# A nanobody against an IS66 transposase C-terminal domain

The surface this nanobody covers is a largely hydrophobic stretch of helices and adjoining loops. It belongs to a transposase IS66 C-terminal domain-containing protein from the Bacillus cereus group.

Target sequence: MFSNTPRGARGSAIMYSVVETAKENNLSPYHYLLYLFETLPNIDLNNKEEIDKVLPWSTELPPRCRLPKKVK

Starting nanobody: QVQLVESGGALVQPGGSLRLSCAASGFTSSFTLDRWYRQAPGKEREWVATILSPVGNIAYEDSVKGRFTISRDDARNTVYLQMNSLKPEDTAVYYCAKLELDFSGRYVAASWGQGTQVTVSS

Structure prediction before any mutation:
Amino acid sequence: MFSNTPRGARGSAIMYSVVETAKENNLSPYHYLLYLFETLPNIDLNNKEEIDKVLPWSTELPPRCRLPKKVK
Amino acid sequence: QVQLVESGGALVQPGGSLRLSCAASGFTSSFTLDRWYRQAPGKEREWVATILSPVGNIAYEDSVKGRFTISRDDARNTVYLQMNSLKPEDTAVYYCAKLELDFSGRYVAASWGQGTQVTVSS
Repeated sequence: MFSNTPRGARGSAIMYSVVETAKENNLSPYHYLLYLFETLPNIDLNNKEEIDKVLPWSTELPPRCRLPKKVK
Repeated sequence: QVQLVESGGALVQPGGSLRLSCAASGFTSSFTLDRWYRQAPGKEREWVATILSPVGNIAYEDSVKGRFTISRDDARNTVYLQMNSLKPEDTAVYYCAKLELDFSGRYVAASWGQGTQVTVSS
């Protein structure tokens, strides 16, 4: 029987939310999470513009984070 | 938005140890960045340590690496800074800060504590 610890289950739910949000914004979850891990440690918490730039819906994310547009 | 309260600052001799606590009010179910900063008299506030939850990535400023340890107790909603081998240059007001990113709710908040004084002096 597989079961997560309480910490693991909560952590998994949070990470699932981040992955789904990245997908909804046409981002690679892998590259977006890497970008967050690289950028957040040094981000200025008093600078709302800097914080806004790393959000999934930002237009200023690095191109490597973006998935190719879907063709209809 | 959570409220943050630091505690554990004290006067200690060089070589001593202290553990700082940063208690957050309320439960968070979001992606969070917890940091410690410090500000010595007449100096700019400087970053000390970061823990990124829930993944657990940790980073330290070079001068404290190996001496300080950041950790988090989810049950108590508290972040700690264990400070060992303290030096006079570690004297500062220590602040905790939290950045909450709840992507599903499109919620972003940054919070700061009021600070706790650490003094390392013979």

All effects on binding described here, like the structures, are computed by a predictive model rather than measured at the bench. The variants form a ranked series: each round makes substitutions in the template, the best binder so far, and is compared with it. Numbering runs sequentially along each chain, without an antibody scheme.

## The CDR3 phenylalanine and the CDR1 arginine

Round 1. The binder's Phe103 lies against target Val18, Thr21, Leu36, Pro56 and Trp57. Would a Phe103Asp variant outcompete the template?

Result: No, it is predicted to lose, and it cannot be placed reliably on the target. Aspartate probably fills little of the ring's space and brings a charge into mostly nonpolar surroundings.

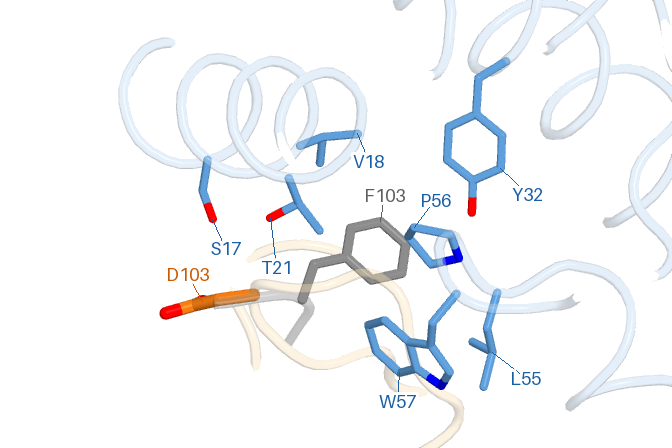
Phe103Asp is overlaid on the template's pose near target Val18, Thr21 and Trp57, with the old side chain gray, the new one orange and target residues blue. In every panel, a dashed line is a polar contact in that particular model; only those that persist from model to model count as bonds in the text.

Round 2. The binder's Arg35 hydrogen-bonds to the backbone of target Leu40, Pro41 and Ile43, while its Leu52, in CDR2, rests on target Phe37. Should Arg35Gln + Leu52Ile leave binding intact, or change it?

Result: Predicted binding changes for the worse, with no dependable pose. Glutamine may be too short to reproduce arginine's hydrogen bonds, but this pair does not separate the two effects.

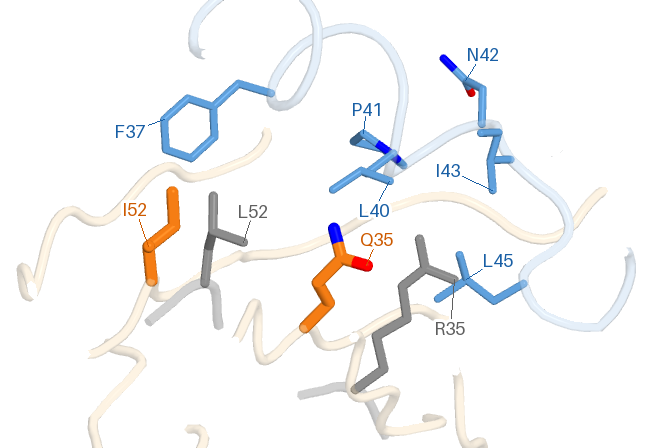
Arg35Gln + Leu52Ile appears with target Phe37, Leu40, Pro41 and Ile43.

Round 3. Arg35Tyr + Val108Asp replaces the same backbone-binding arginine and a CDR3 valine that meets target Leu55. Is this binder weaker or stronger?

Result: Weaker in the prediction, and its placement is uncertain. Tyrosine lacks arginine's several hydrogen-bond donors, and aspartate is a poor partner for leucine, so either could be responsible.

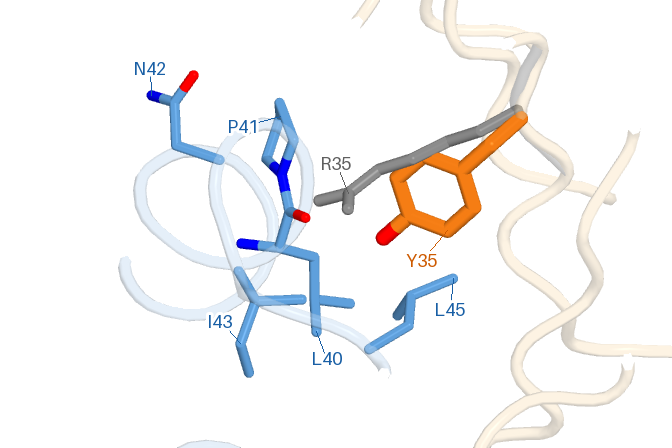
Arg35Tyr is overlaid on the template's pose beside target Leu40, Pro41 and Ile43.

Round 4. In CDR2, Val55 contacts target Met15 and Phe37, while the binder's Phe103 covers the patch around target Val18 and Pro56. Would Val55Phe + Phe103Arg outcompete the template?

Result: No, it is expected to lose, and no clear pose emerges. Crowding at binder position 55 or a charge at 103 might explain this. The starting design is still the template.

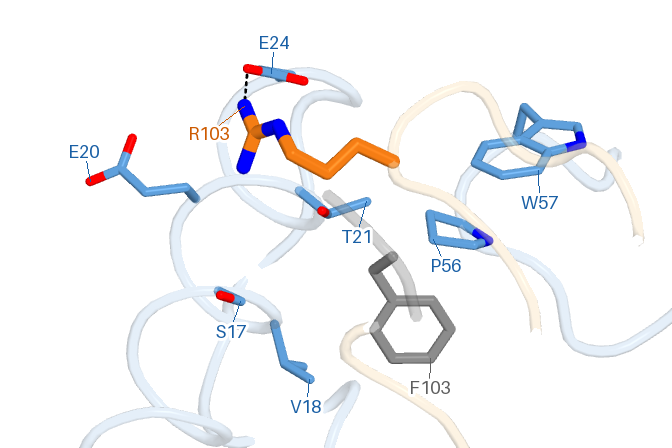
Phe103Arg is shown among target Val18, Glu20, Thr21, Glu24 and Trp57.

## Along CDR3

Round 5. The binder's Ala110 just grazes target Leu45. Should we expect Ala110Val to preserve binding, or change it?

Result: Computed binding changes for the better, and this variant becomes the template. Valine lightly reaches both target Leu45 and Ile51, although framework Trp112 loses its hydrogen bond to target Asn46. A little more nonpolar coverage may account for the gain.

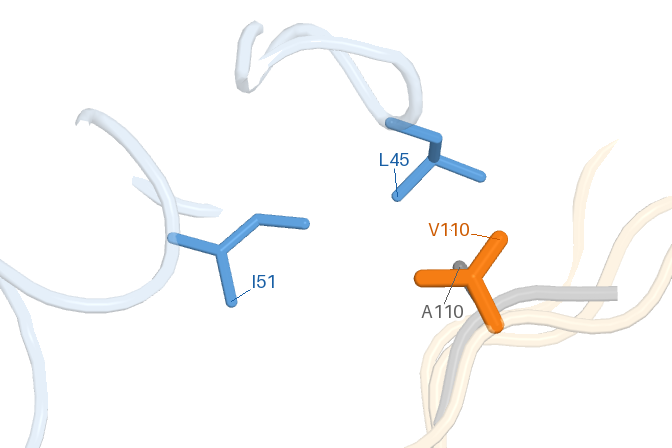
Ala110Val is shown beside target Leu45 and Ile51.

Round 6. Phe103Met + Val110Ile replaces the ring beside target Val18 and Pro56 and enlarges the valine near target Leu45 and Ile51. Weaker or stronger?

Result: Far weaker by prediction, without a trustworthy pose. Both new residues are hydrophobic, so shape probably matters: flexible methionine may replace a flat ring poorly, or isoleucine may not fit.

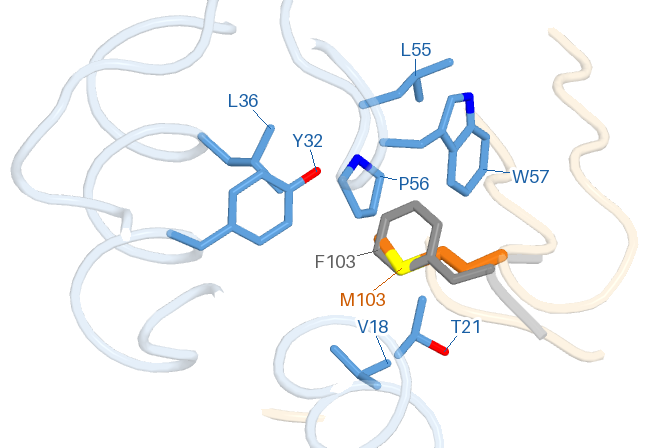
Phe103Met appears among target Val18, Tyr32, Leu36 and Pro56.

## CDR2 and CDR1 along the target helices

Round 7. Ser53, in CDR2, has no consistent contact with the target. Would Ser53Asp outcompete the template?

Result: No, it is predicted to lose by a wide margin, and its position on the target is unresolved. The contacts do not explain this; an effect on the shape of CDR2 is one possibility.

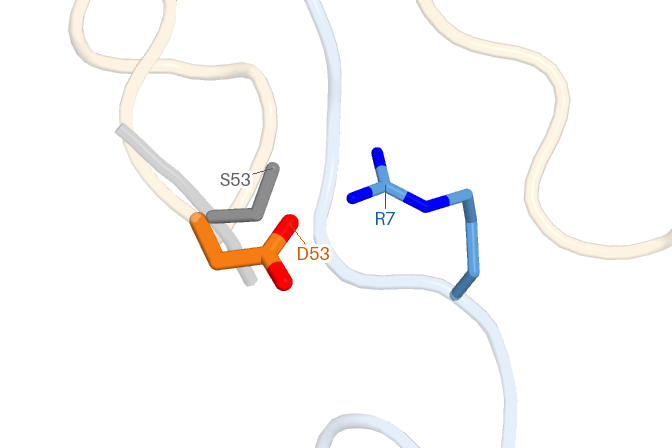
Ser53Asp is overlaid on the template's pose near target Arg7.

Round 8. Leu33, in CDR1, sits against target Leu40. Does Leu33Trp leave binding intact, or alter it?

Result: Modelled binding becomes much worse, with no reliable arrangement of the complex. The indole is probably too bulky for a space that accommodates leucine.

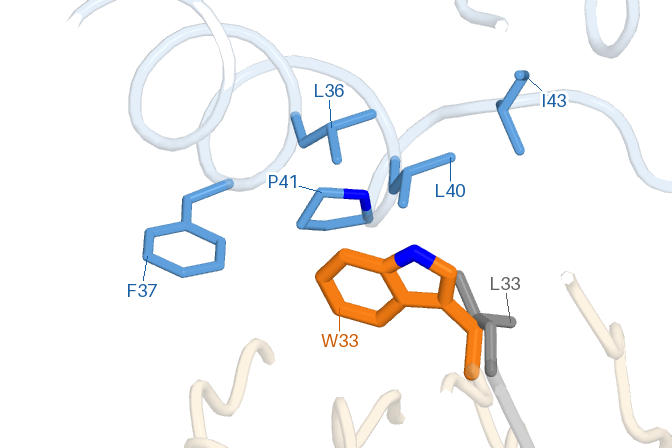
Leu33Trp is shown with target Leu36, Phe37 and Leu40.

## Around target Leu40

Round 9. Leu101, in CDR3, also contacts target Leu40. Weaker or stronger: the binder with Leu101Ile?

Result: Much stronger in the prediction, and it becomes the template. Ile101 meets target Leu55 instead. Elsewhere, binder Ser30 gains contact with target Ile14, binder Thr28 loses its backbone hydrogen bond to target Arg10, and binder Phe103 leaves target Trp57. Branching closer to the backbone may seat CDR3 better, though the contacts alone do not explain so large a gain.

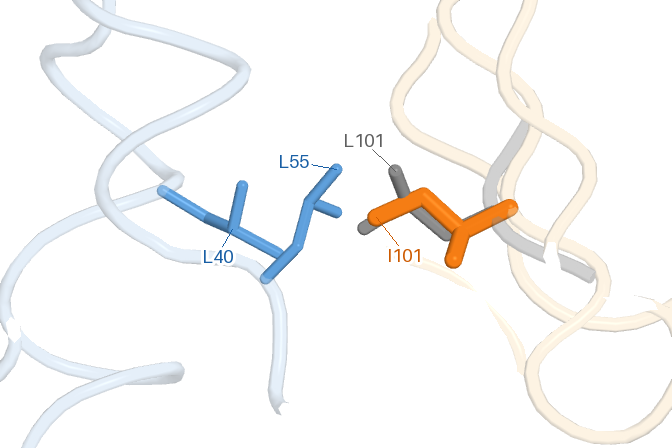
Leu101Ile appears with target Leu40 and Leu55.

Round 10. The binder's Arg35 still bonds to the backbone of target Leu40, Pro41 and Ile43, and leans on target Ile43 and Leu45. Would Arg35Ala outcompete the template?

Result: No, it is expected to fall far behind, and it has no settled pose. This substitution isolates the arginine. Alanine can supply neither its side-chain hydrogen bonds nor its reach, which likely explains the loss.

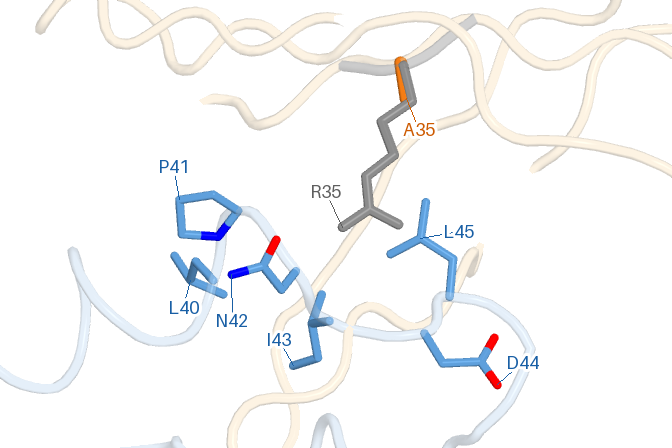
Arg35Ala is overlaid on the template's pose along the target stretch from Leu40 to Leu45.

Round 11. The binder's Leu52 rests on target Phe37, and its Ser104, in CDR3, skims target Ser17 and Thr21. Should Leu52Gly + Ser104Asp preserve binding, or change it?

Result: Predicted binding worsens sharply, leaving the placement unclear. Glycine removes a hydrophobic contact and aspartate puts a charge near the helix; either or both may be costly.

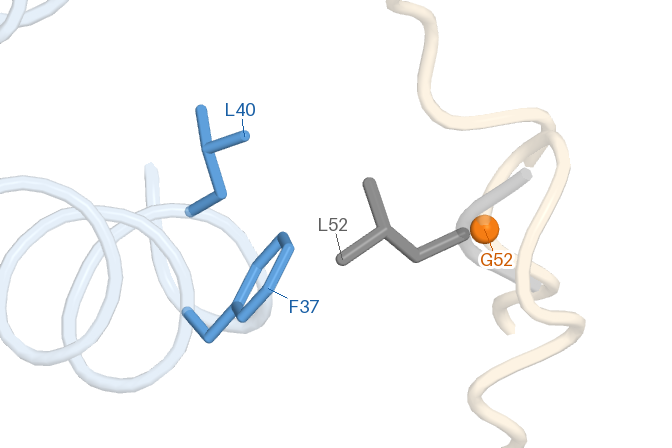
Leu52Gly is overlaid on the template's pose beside target Phe37 and Leu40.

## Around target Ile14

Round 12. Ser30Trp + Arg35Met replaces the CDR1 serine against target Ile14 and the arginine that binds the target's backbone. Is the binder weaker or stronger?

Result: Much weaker as modelled, with no convincing pose. Methionine cannot donate arginine's hydrogen bonds, consistent with the alanine result, but the bulk of tryptophan could also contribute.

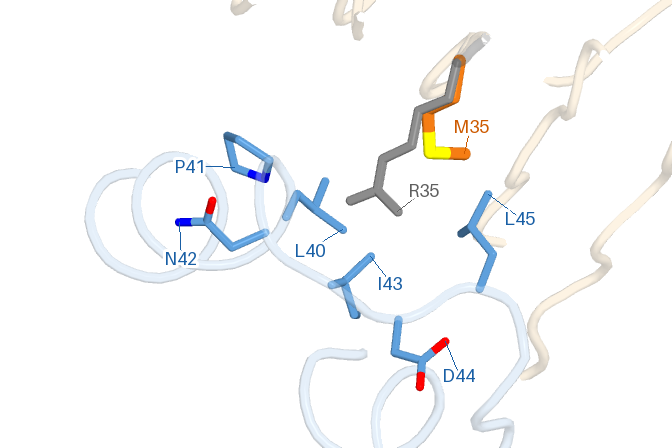
Arg35Met is overlaid on the template's pose near target Leu40, Pro41 and Ile43.

Round 13. Pro54, in CDR2, nestles against target Gly11, Ile14 and Met15, while Leu99, in CDR3, contacts target Leu45. Would Pro54Trp + Leu99Trp outcompete the template?

Result: No, it is predicted to lose heavily and cannot be positioned with confidence. The target's glycine probably allows a close approach that suits compact proline, although either tryptophan could obstruct the fit.

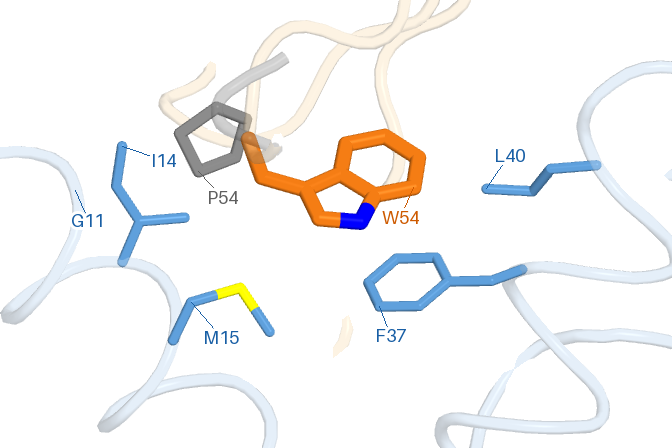
Pro54Trp is overlaid on the template's pose near target Gly11, Ile14 and Met15.

Round 14. The binder's Ser30 lies against target Ile14. Should we expect Ser30Val to leave binding intact, or change it?

Result: Predicted binding stays about the same, so the template keeps serine. Valine only brushes target Ile14. Binder Ser29 gains contact with target Arg10, binder Phe31 trades target Val18 for Met15, and framework Asp74 loses a salt bridge to target Arg10. These shifts may roughly cancel.

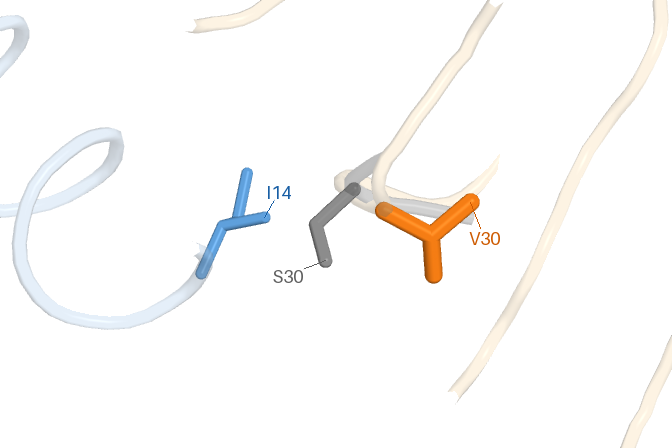
Ser30Val is shown beside target Ile14.

## The base and tip of CDR3

Round 15. The binder's Val110 makes only glancing contact with target Leu45 and Ile51. Weaker or stronger: the reversion Val110Ala, now alongside binder Ile101?

Result: Weaker by prediction, so valine stays. Alanine grazes only target Leu45. Binder Phe31 trades target Val18 for Met15, binder Leu52 gains target Leu40, and binder Ser30 loses target Ile14. As in round 5, valine's extra reach seems useful despite its light touch.

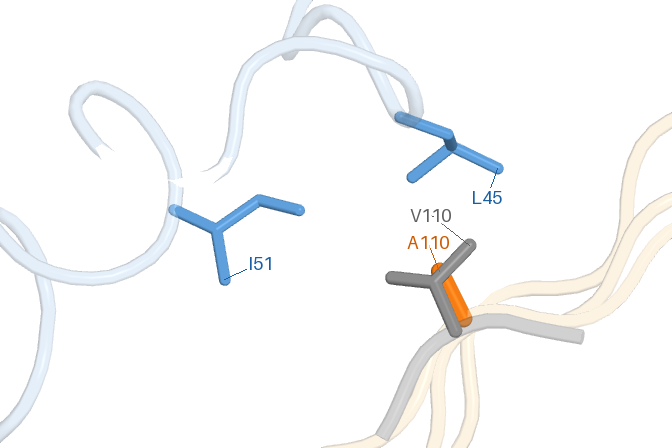
Val110Ala appears with target Leu45 and Ile51.

Round 16. The binder's Phe103 now contacts target Val18, Thr21, Tyr32, Leu36 and Pro56, and its Ser104 skims target Ser17 and Thr21. Would Phe103Tyr + Ser104Arg outcompete the template?

Result: No, computed binding is far poorer, and no pose is dependable. Burying tyrosine's hydroxyl may be unfavorable, or arginine may crowd the helix; the pair leaves this open.

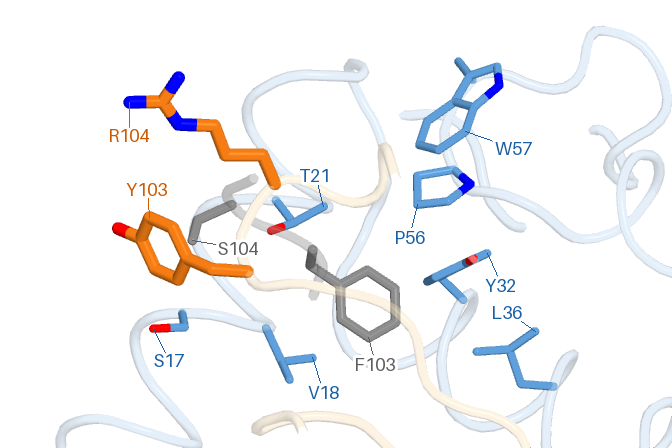
Phe103Tyr + Ser104Arg is shown with target Ser17, Val18, Thr21 and Tyr32.

## CDR2 beside target Phe37

Round 17. The binder's Ser30 contacts target Ile14, and its Leu52 contacts target Phe37. Should Ser30Gly + Leu52Ile leave binding intact, or change it?

Result: Predicted binding improves, and both substitutions enter the template. Gly30 scarcely reaches target Ile14, while Ile52 settles on target Leu40 and Pro41. Binder Phe31 gains target Met15 and binder Leu33 gains target Leu45, though framework Asp74 loses its salt bridge to target Arg10.

A more flexible CDR1 and different branching in CDR2 may improve the fit, but neither substitution can be credited alone. Leu52Ile also occurs in round 2, which suggests that Arg35Gln is the likelier liability there.

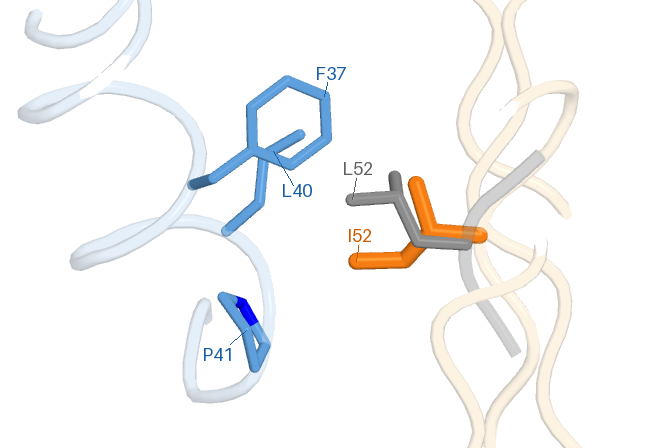
Leu52Ile appears with target Phe37, Leu40 and Pro41.

Round 18. The binder's Ile52 sits on target Leu40 and Pro41. Weaker or stronger: the binder with Ile52Phe?

Result: Far weaker in the prediction, so isoleucine stays. The ring contacts target Phe37 and Leu40 but misses Pro41. Binder Leu33 loses target Leu45, while binder Ser104 gains a backbone hydrogen bond to target Ser17. The larger side chain may disturb the neighboring packing more than that bond can offset.

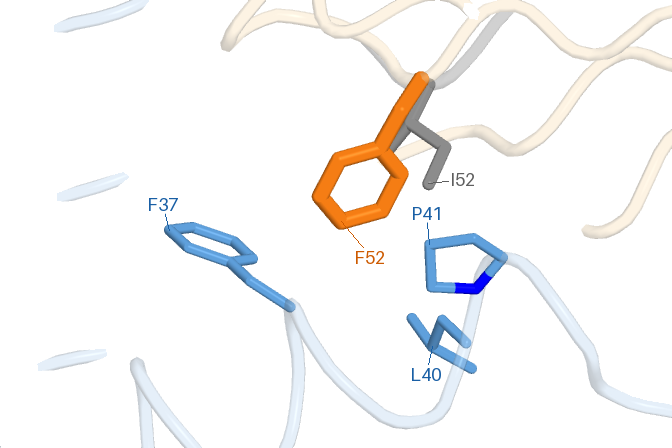
Ile52Phe is shown with target Phe37, Leu40 and Pro41.

## The whole interface

The best design overall comes from round 17 and carries Ser30Gly + Leu52Ile + Leu101Ile + Ala110Val. Its predicted binding is far better than that of the start, and its interface is modelled with confidence.

Final nanobody: QVQLVESGGALVQPGGSLRLSCAASGFTSGFTLDRWYRQAPGKEREWVATIISPVGNIAYEDSVKGRFTISRDDARNTVYLQMNSLKPEDTAVYYCAKLEIDFSGRYVAVSWGQGTQVTVSS

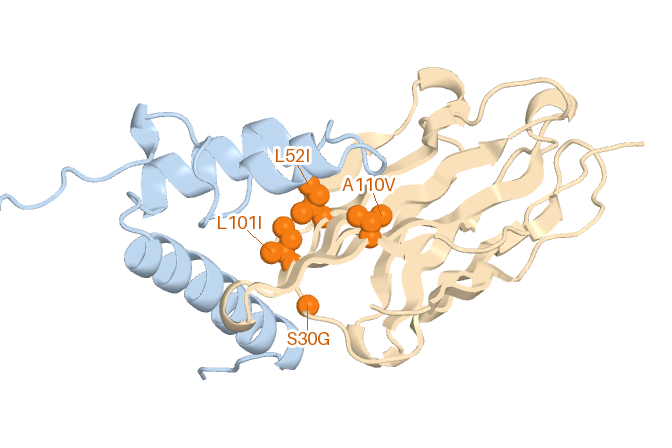
The final complex shows the target in pale blue and the binder in pale orange, with side chains that differ from the start as orange spheres.

For this target, the predictions favor a closely fitted hydrophobic surface with two apparent anchors. One is arginine at binder position 35, donating hydrogen bonds to the backbone of target Pro41 and Ile43. The other is phenylalanine at 103, against target Val18, Thr21, Tyr32 and Pro56. Every variant replacing either ranks lower, although only Arg35Ala and Phe103Asp test them alone.

Around these, the predictions favor medium-sized aliphatic side chains on the binder: leucine at 33, isoleucine at 101, valine at 110, and isoleucine at 52 in company with glycine at 30. Binder Phe31, Pro54 and Val55 cover the target helices, while binder Leu99, Arg106 and Val108 meet its loops, but their individual contributions are untested.

The predictions argue against large rings at binder positions 33 and 52, and against aspartate at 53 or 103. Variants with added bulk at 54, 55 or 99, or charge at 104 or 108, also fare worse, though always with a second substitution. Among hydrophobic residues, the modelled preference appears to depend closely on shape, so even leucine and isoleucine should not be treated as interchangeable.